# Designing a minibinder for a DRTGG domain protein

A methionine sits on a helix of the target, its hydrophobic side chain flanked by charged neighbours. The target is a DRTGG domain protein from candidate phyla bacteria, and the binder is an 86-residue helical minibinder.

Target sequence: MNKFTVETVKNLIPCKECYVVEPERCVSSICASDLMSEVLIIAQKDGIIVTNLLNIQTIRTAEMVEASAIVFVRGKKPTKEMVELAKKSGISIYVTDKGMFETCGMLYEKGLSMLI

Starting binder: QSRLARIFGKLARFYENFVADNDDEEEKEAVFEFVMDAFKILDEELEARAKDSEDGEEYEEVADYIRKLLNANEDEFLELIEEFLQ

In silico complex, binder last:
């Protein structure tokens, strides 16, 4: 089905692991967006959300769409509260210093894309 | 059942469980606003897709509940959520 897991995200982009859970969980797609409305509509189960949206509602949205992981771009670090909610929700969090465009480009080159 | 209808159900269950487990009125109000915003987003998208017929049946199944939920106050909202989840 797919060849990527949560554990392998660190090999896909230069990033830091803020929190990793279920390292064998599949990662099959990417949704890159700074709009909660777009994430809700487009993000797929077992996908990665790539975003600048650094707030608690991002974590809740990721849970609703059943994302495997979130990547925060431009070095944005989640708060302790956000990390604790991600732990309860079973969602991994990565942070990269790269911007949105570069992050998406690297993921796309590795075979991840948005399913639309 | 469509992906968007499944997300609607997850939001409904999330709200019901959150309210049952929490006594903080400020936090419950914030979660209510989050869920209402999400329902508005889903309603708008489901309405748009209904014109394409693929998701039309799914929208019809939830249309009455979505409209009631969007017009409800917080007390009515929980009652409608509980009714939907039965």
């Amino acid at each position: 089905m797919n060849k990527f897991t949560v554990e392998t995200v660190k090999n896909l982009i230069p990033c830091k692991e803020c929190y990793v859970v279920e390292p064998e969980r599949c990662v099959s797609s990417i949704c890159a967006s700074d709009l909660m409305s777009e994430v809700l509509i487009i993000a797929q189960k077992d996908g990665i959300i790539v975003t600048n949206l650094l707030n608690i509602q991002t974590i809740r949205t990721a849970e609703m769409v059943e994302a495997s992981a979130i990547v925060f771009v431009r070095g944005k670090k989640p708060t302790k509260e956000m990390v604790e909610l991600a732990k309860k929700s079973g969602i991994s969090i990565y942070v990269t210093d790269k911007g949105m465009f570069e992050t998406c480009g690297m993921l796309y080159e590795k075979g991840l894309s948005m399913l639309i | 059942q469509s992906r968007l209808a499944r997300i609607f159900g997850k939001l409904a269950r999330f709200y019901e469980n959150f309210v049952a487990d929490n006594d903080d009125e400020e936090e419950k109000e914030a979660v209510f606003e989050f869920v209402m915003d999400a329902f508005k987003i889903l309603d708008e998208e489901l309405e748009a897709r209904a014109k394409d017929s693929e998701d039309g049946e799914e929208y019809e199944e939830v249309a009455d509940y979505i409209r009631k939920l969007l017009n409800a106050n917080e007390d009515e909202f929980l009652e409608l959520i509980e009714e939907f989840l039965q």

That methionine, target Met64, meets Lys10, Leu11 and Phe14 on binder helix 1, while helix 2 lies against target Met36, Leu40 and Ile41. All structures and binding outcomes here are computed, not measured. Each design mutates the parent, meaning the best design so far, and is compared with it.

## Design 1

Are F34W and Y59K likely to reinforce the interaction with the target?

Prediction: Yes, likely reinforced. On helix 2, Trp34 keeps phenylalanine's contacts with target Met36, Gln57 and Arg60, reaches Met64 and hydrogen-bonds to Thr61. Binder Glu27 gains a salt bridge to target Arg60. Position 59, on helix 3, has no steady contact either way, so the larger ring and its NH donor probably explain the gain, though neither mutation is tested alone. Both carry forward.

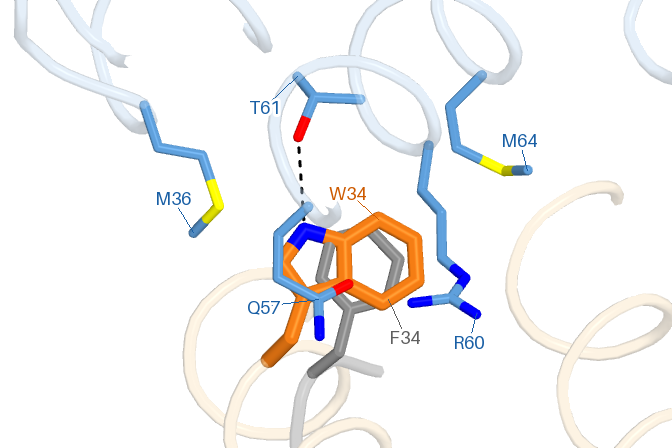
F34W, with the old side chain gray, the new one orange, and target Met36, Gln57, Arg60, Thr61 and Met64 blue. Only one of the repeated predictions is pictured each time, with dashes for its possible hydrogen bonds; a bond that most other predictions lack is treated as absent in the text.

## Design 2

Is the E27Y, W34E variant predicted to be the better binder?

Prediction: No, predicted far worse. The binder cannot be placed reliably. Helix 2 gives up both the charge that pairs with target Arg60 and the ring that spans target Met36 and Met64, and either loss could be responsible.

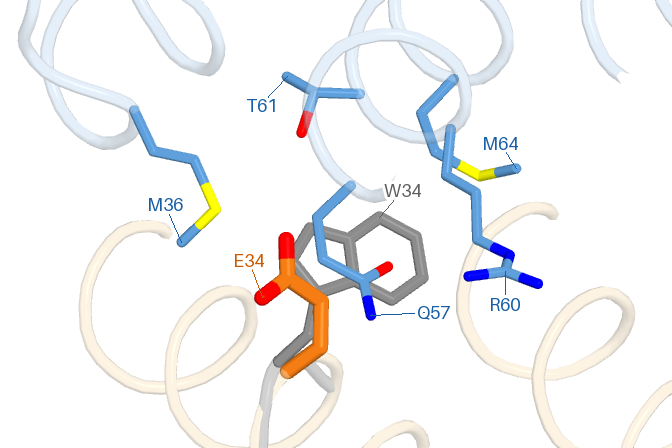
W34E overlaid on the parent's pose, with target Met36, Arg60 and Met64.

## Design 3

Are R3Q and A38V predicted to strengthen or weaken binding?

Prediction: Predicted to weaken it greatly. On helix 1, Arg3 hydrogen-bonds to the target backbone at Ala43 and Val65 and rests against Gln44 and Lys45. Gln3 bonds to target Leu40 and Ala43, without that packing. Val38, on helix 2, gains packing with target Leu40, but binder Leu4 and Arg49 release target Ile41. Losing arginine's reach and charge may be the main cost.

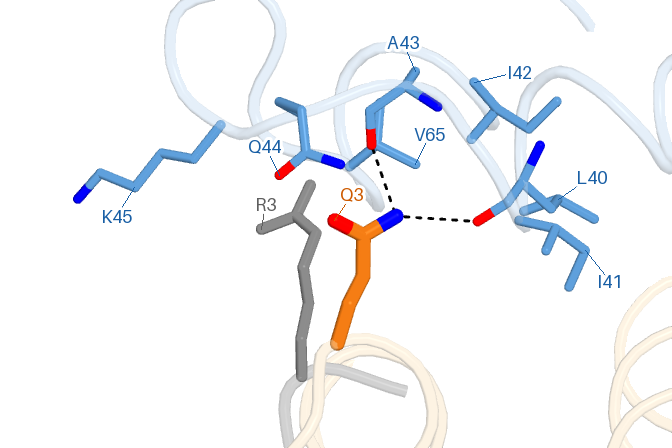
R3Q with target Leu40, Ala43, Gln44, Lys45 and Val65.

## Design 4

True or false: relative to the parent, R49Q with A63K would favor binding?

Prediction: False; the pair is expected to disfavor binding. Gln49, on helix 2, lacks arginine's hydrogen bond to the backbone of target Ile41, and binder Arg3 changes backbone partners. Position 63, on helix 3, has no lasting target contact before or after. These contacts do not reveal which mutation hurts.

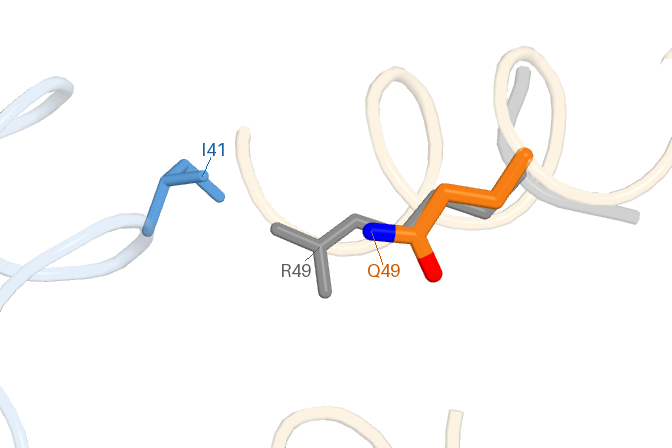
R49Q beside target Ile41.

## Design 5

How does the binder with I7W and A38Y compare with the parent?

Prediction: It probably underperforms by a wide margin. No dependable complex emerges. Ile7 on helix 1 and Ala38 on helix 2 both graze target Leu40 in the parent, so two bulky rings may overcrowd that space.

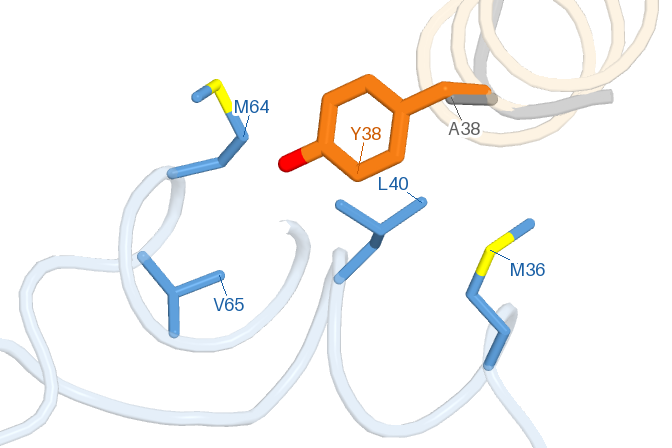
A38Y overlaid on the parent's pose, with target Met36, Leu40, Met64 and Val65.

## Design 6

Is the interaction likely to be reinforced by E27V and A30F?

Prediction: No, likely severely undermined. The binder's placement becomes uncertain. On helix 2, valine cannot form Glu27's salt bridge to target Arg60, and phenylalanine may not fit where Ala30 brushes target Gln57.

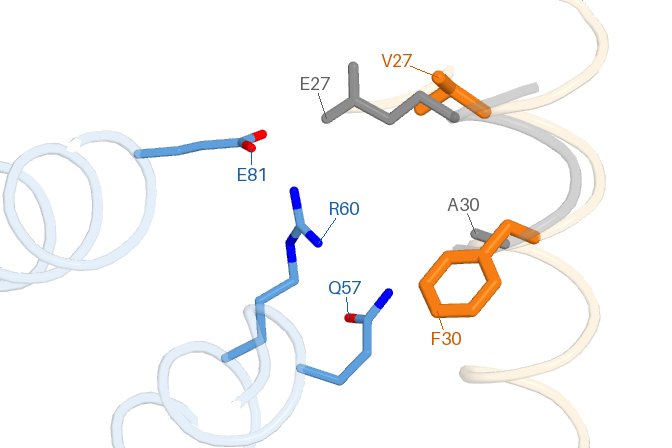
E27V and A30F overlaid on the parent's pose, with target Gln57, Arg60 and Glu81.

## Design 7

Is the A38R, I41P variant predicted to bind better?

Prediction: No, predicted much worse. The binder adopts a different pose, and neither new residue steadily touches the target. Binder Ile41's packing against target Ser37 and Leu40 is gone. Proline may distort helix 2, while arginine probably suits the hydrophobic surroundings of position 38 poorly.

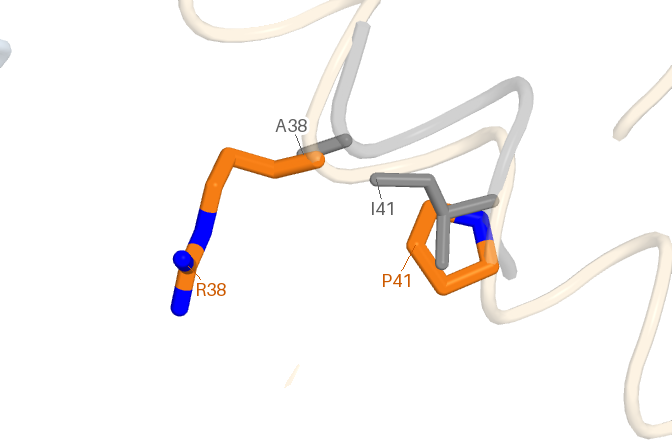
I41P and A38R, with the parent overlaid on the variant's pose.

## Design 8

Should R3K with E27W strengthen or weaken binding?

Prediction: Predicted to weaken it sharply. No trustworthy arrangement is found. Lysine has fewer hydrogen-bond donors than Arg3 to offer the target backbone, and tryptophan removes the salt bridge to target Arg60. Both may contribute.

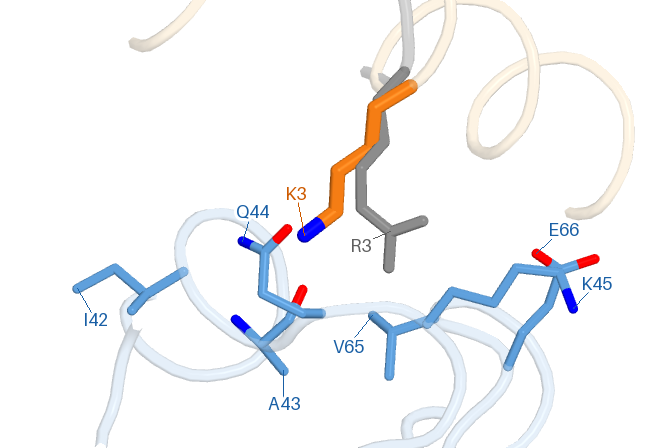
R3K overlaid on the parent's pose, with target Ala43, Gln44, Lys45 and Val65.

## Design 9

True or false: I7L would favor binding?

Prediction: False; it is expected to disfavor binding. Leu7 packs against target Leu40 and Met64, which isoleucine only skims. However, neighbouring helix 1 contacts rearrange, and binder Arg6 loses its salt bridge to target Glu66. Closer packing at one position may come at a cost to others.

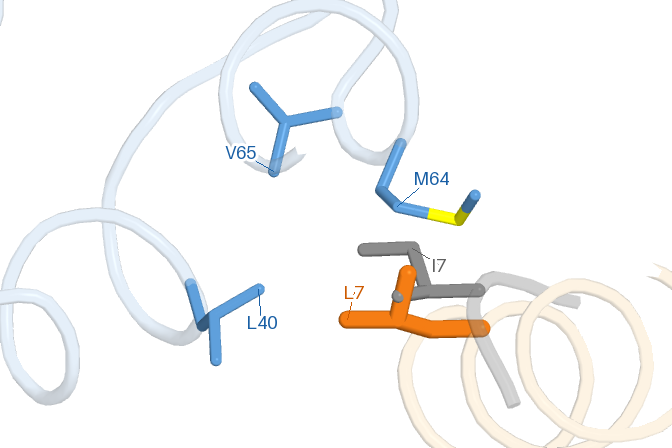
I7L with target Leu40, Met64 and Val65.

## Design 10

How does R49Q alone compare with the parent?

Prediction: It probably outperforms the parent. Position 49 loses its hydrogen bond to target Ile41, while binder Arg3 leaves target Lys45 and Val65 for the backbone of Leu40 and Ile41. That arrangement may suit Arg3 better. Design 4 shows the same shift, which points to A63K as its liability, for reasons the contacts do not explain. R49Q carries forward.

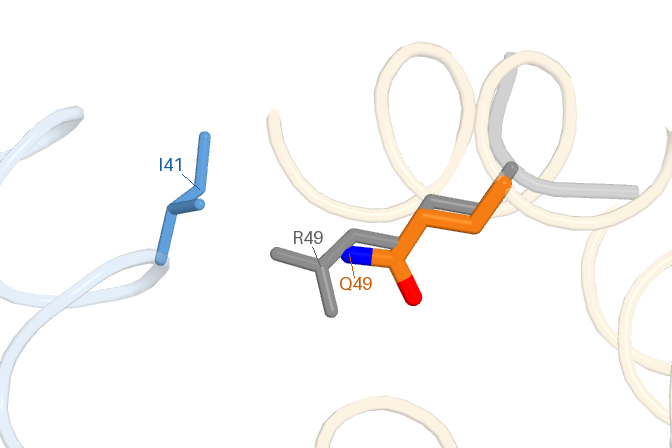
R49Q beside target Ile41.

## Design 11

Are A38M and I41A likely to reinforce the interaction?

Prediction: Yes, likely reinforced. Met38 lies against target Met36, Ser37 and Leu40, a patch alanine hardly reaches. One helical turn away, binder Ala41 gives up target Leu40 but keeps Ser37 and Ile41. Binder Ile7 now packs against target Leu40, and binder Lys10 gains hydrogen bonds to the target backbone at Glu63 and Met64. The smaller residue may make room for the flexible methionine, though their effects are not separated. Both carry forward.

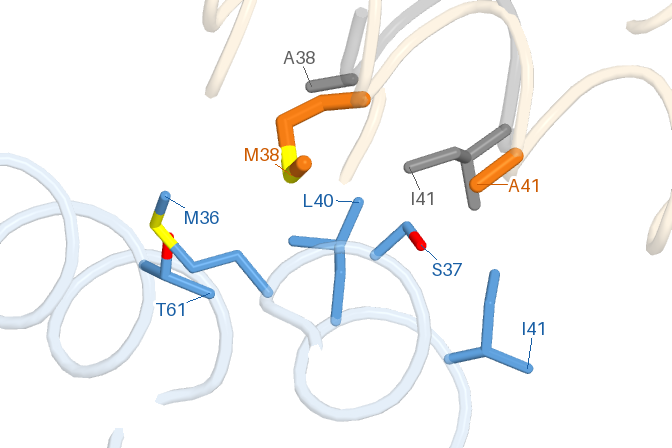
I41A and A38M with target Met36, Ser37, Leu40 and Ile41.

## Design 12

Is the K40L variant predicted to be the better binder?

Prediction: No, predicted comparable. Although binder position 40 lies on helix 2, neither lysine nor leucine steadily engages the target from there. The parent stays.

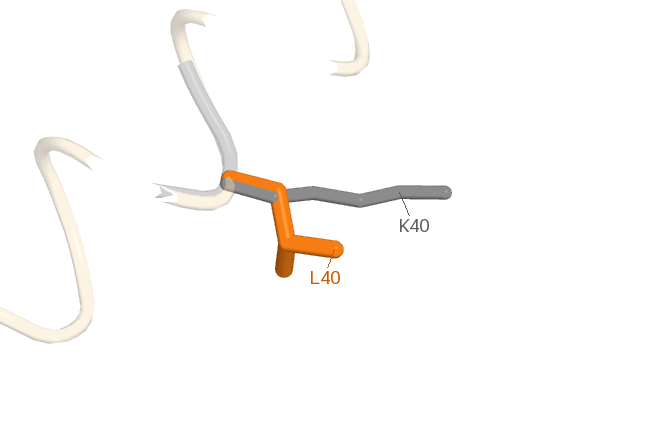
K40L on the binder.

## Design 13

Are K10R and M38Q predicted to strengthen or weaken binding?

Prediction: Predicted to weaken it greatly. The complex cannot be modelled with confidence. Polar glutamine probably replaces Met38 poorly against target Met36 and Leu40. Arginine keeps the charge that pairs with target Glu66, but may not reproduce Lys10's backbone hydrogen bonds.

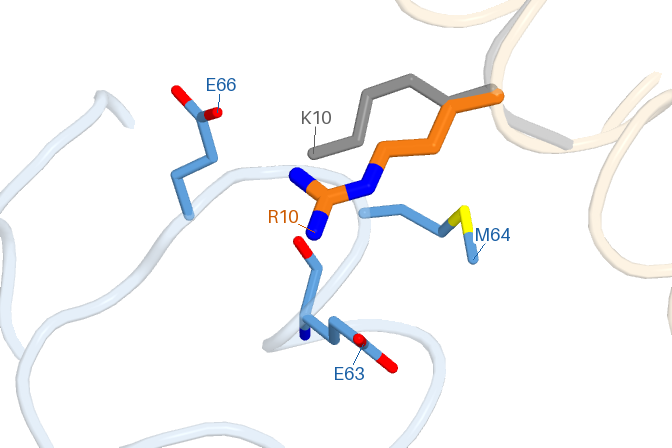
K10R overlaid on the parent's pose, with target Glu63, Met64 and Glu66.

## Design 14

True or false: relative to the parent, L4R would favor binding?

Prediction: False; it is expected to disfavor binding strongly. On helix 1, Leu4 covers target Ile41, whereas Arg4 finds no stable partner. Binder Trp34 also loses target Met36, suggesting that this hydrophobic contact helps seat the wider interface.

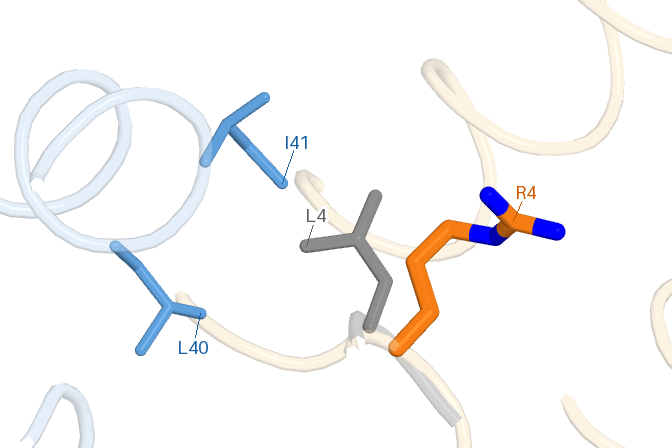
L4R with target Leu40 and Ile41.

## Design 15

How does the binder fare with D21E and F84R?

Prediction: It probably matches the parent. Neither position 21 on helix 1 nor position 84 on helix 4 holds a target contact, before or after. Neither mutation is kept.

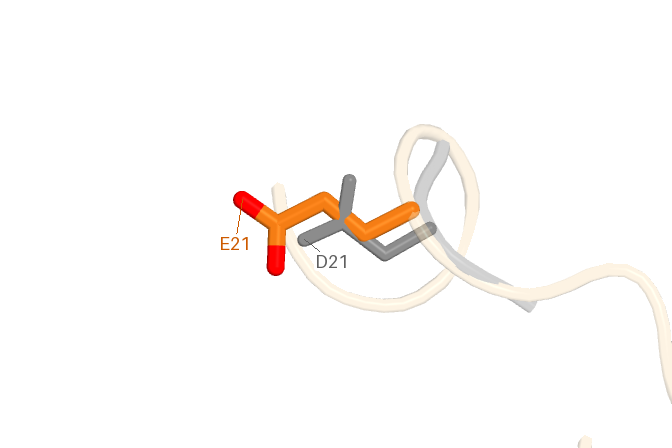
D21E on the binder.

## Design 16

Is the interaction likely to be reinforced by R3Y and K10Q?

Prediction: No, likely undermined. Tyr3 and Gln10 only brush the target. The backbone hydrogen bonds from both positions disappear, along with Lys10's salt bridge to target Glu66 and Trp34's contact with target Met36. Long, positively charged donors appear to suit these sites better.

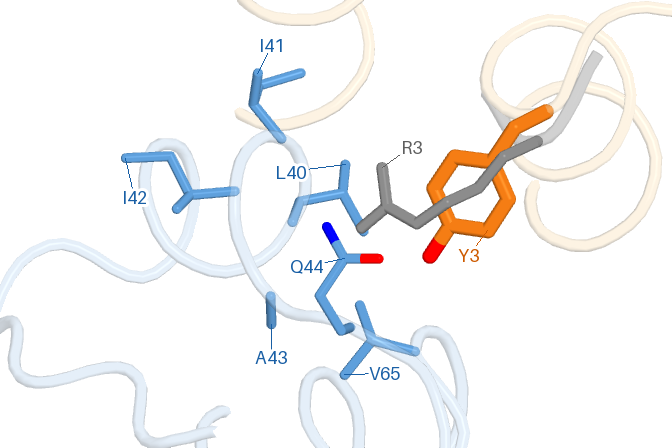
R3Y with target Leu40, Ile41, Ala43 and Val65.

## Design 17

Is the S53E variant predicted to bind better?

Prediction: No, predicted comparable. This binder loop position makes no persistent target contact as serine or glutamate, so the added charge seems to matter little. The parent stays.

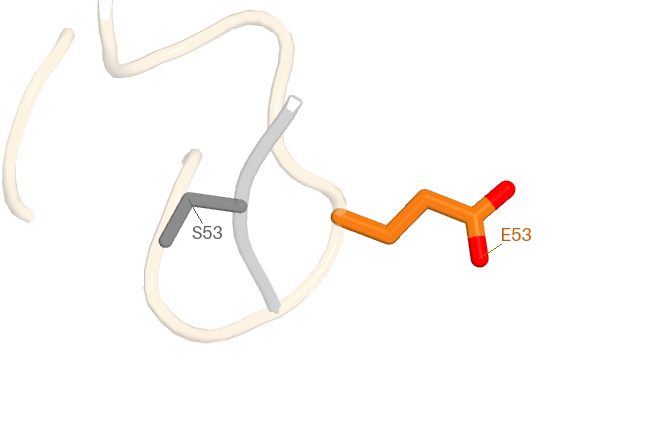
S53E on the binder.

## Design 18

Is M38E predicted to strengthen or weaken binding?

Prediction: Predicted to weaken it drastically. The binder has no reliable placement. Glutamate replaces the methionine that lies against target Met36, Ser37 and Leu40, and burying a charge on this largely hydrophobic patch is probably too costly.

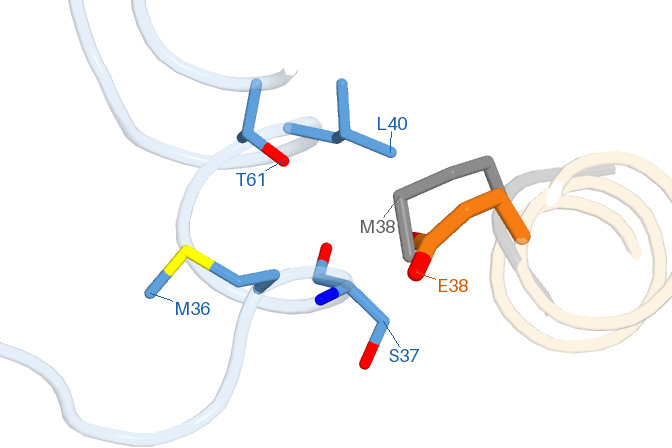
M38E overlaid on the parent's pose, with target Met36, Ser37, Leu40 and Thr61.

## The final design

Design 11 is the best overall, carrying F34W, A38M, I41A, R49Q and Y59K. It is predicted to bind far better than the starting binder, with a confidently modelled interface.

Final sequence: QSRLARIFGKLARFYENFVADNDDEEEKEAVFEWVMDMFKALDEELEAQAKDSEDGEEKEEVADYIRKLLNANEDEFLELIEEFLQ

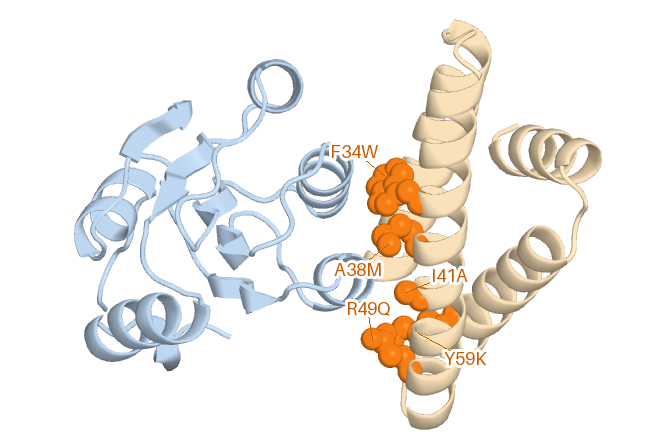
The final complex, with the target pale blue, the binder pale orange, and side chains that differ from the start as orange spheres.

## What this target wants

The predictions favor a hydrophobic centre supplied by binder helices 1 and 2. On helix 2, they favor a large aromatic donor, Trp34, spanning target Met36 and Met64 and bonding to Thr61. Beside it, a flexible, nonpolar Met38, paired with a small Ala41, covers the target's Met36 to Ile41 stretch. On helix 1, nonpolar Leu4 meets target Ile41, Ile7 meets target Leu40, and Leu11 and Phe14 meet target Met64.

Around that centre, the predictions favor charged binder residues: Arg3 bonding to the target backbone at Leu40, Ile41 and Ala43, Lys10 pairing with target Glu66, and Glu27 with target Arg60. Glutamine is preferred to arginine at binder position 49.

They disfavor charge at binder positions 4 and 38, leucine at 7 and apparently lysine at 63. Bulky rings at 7 and 38, proline at 41, and replacements of Arg3, Lys10, Glu27 or Trp34 also fare poorly, although each is tested only alongside another mutation. The changes tried at positions 21, 40, 53 and 84 leave predicted binding about the same.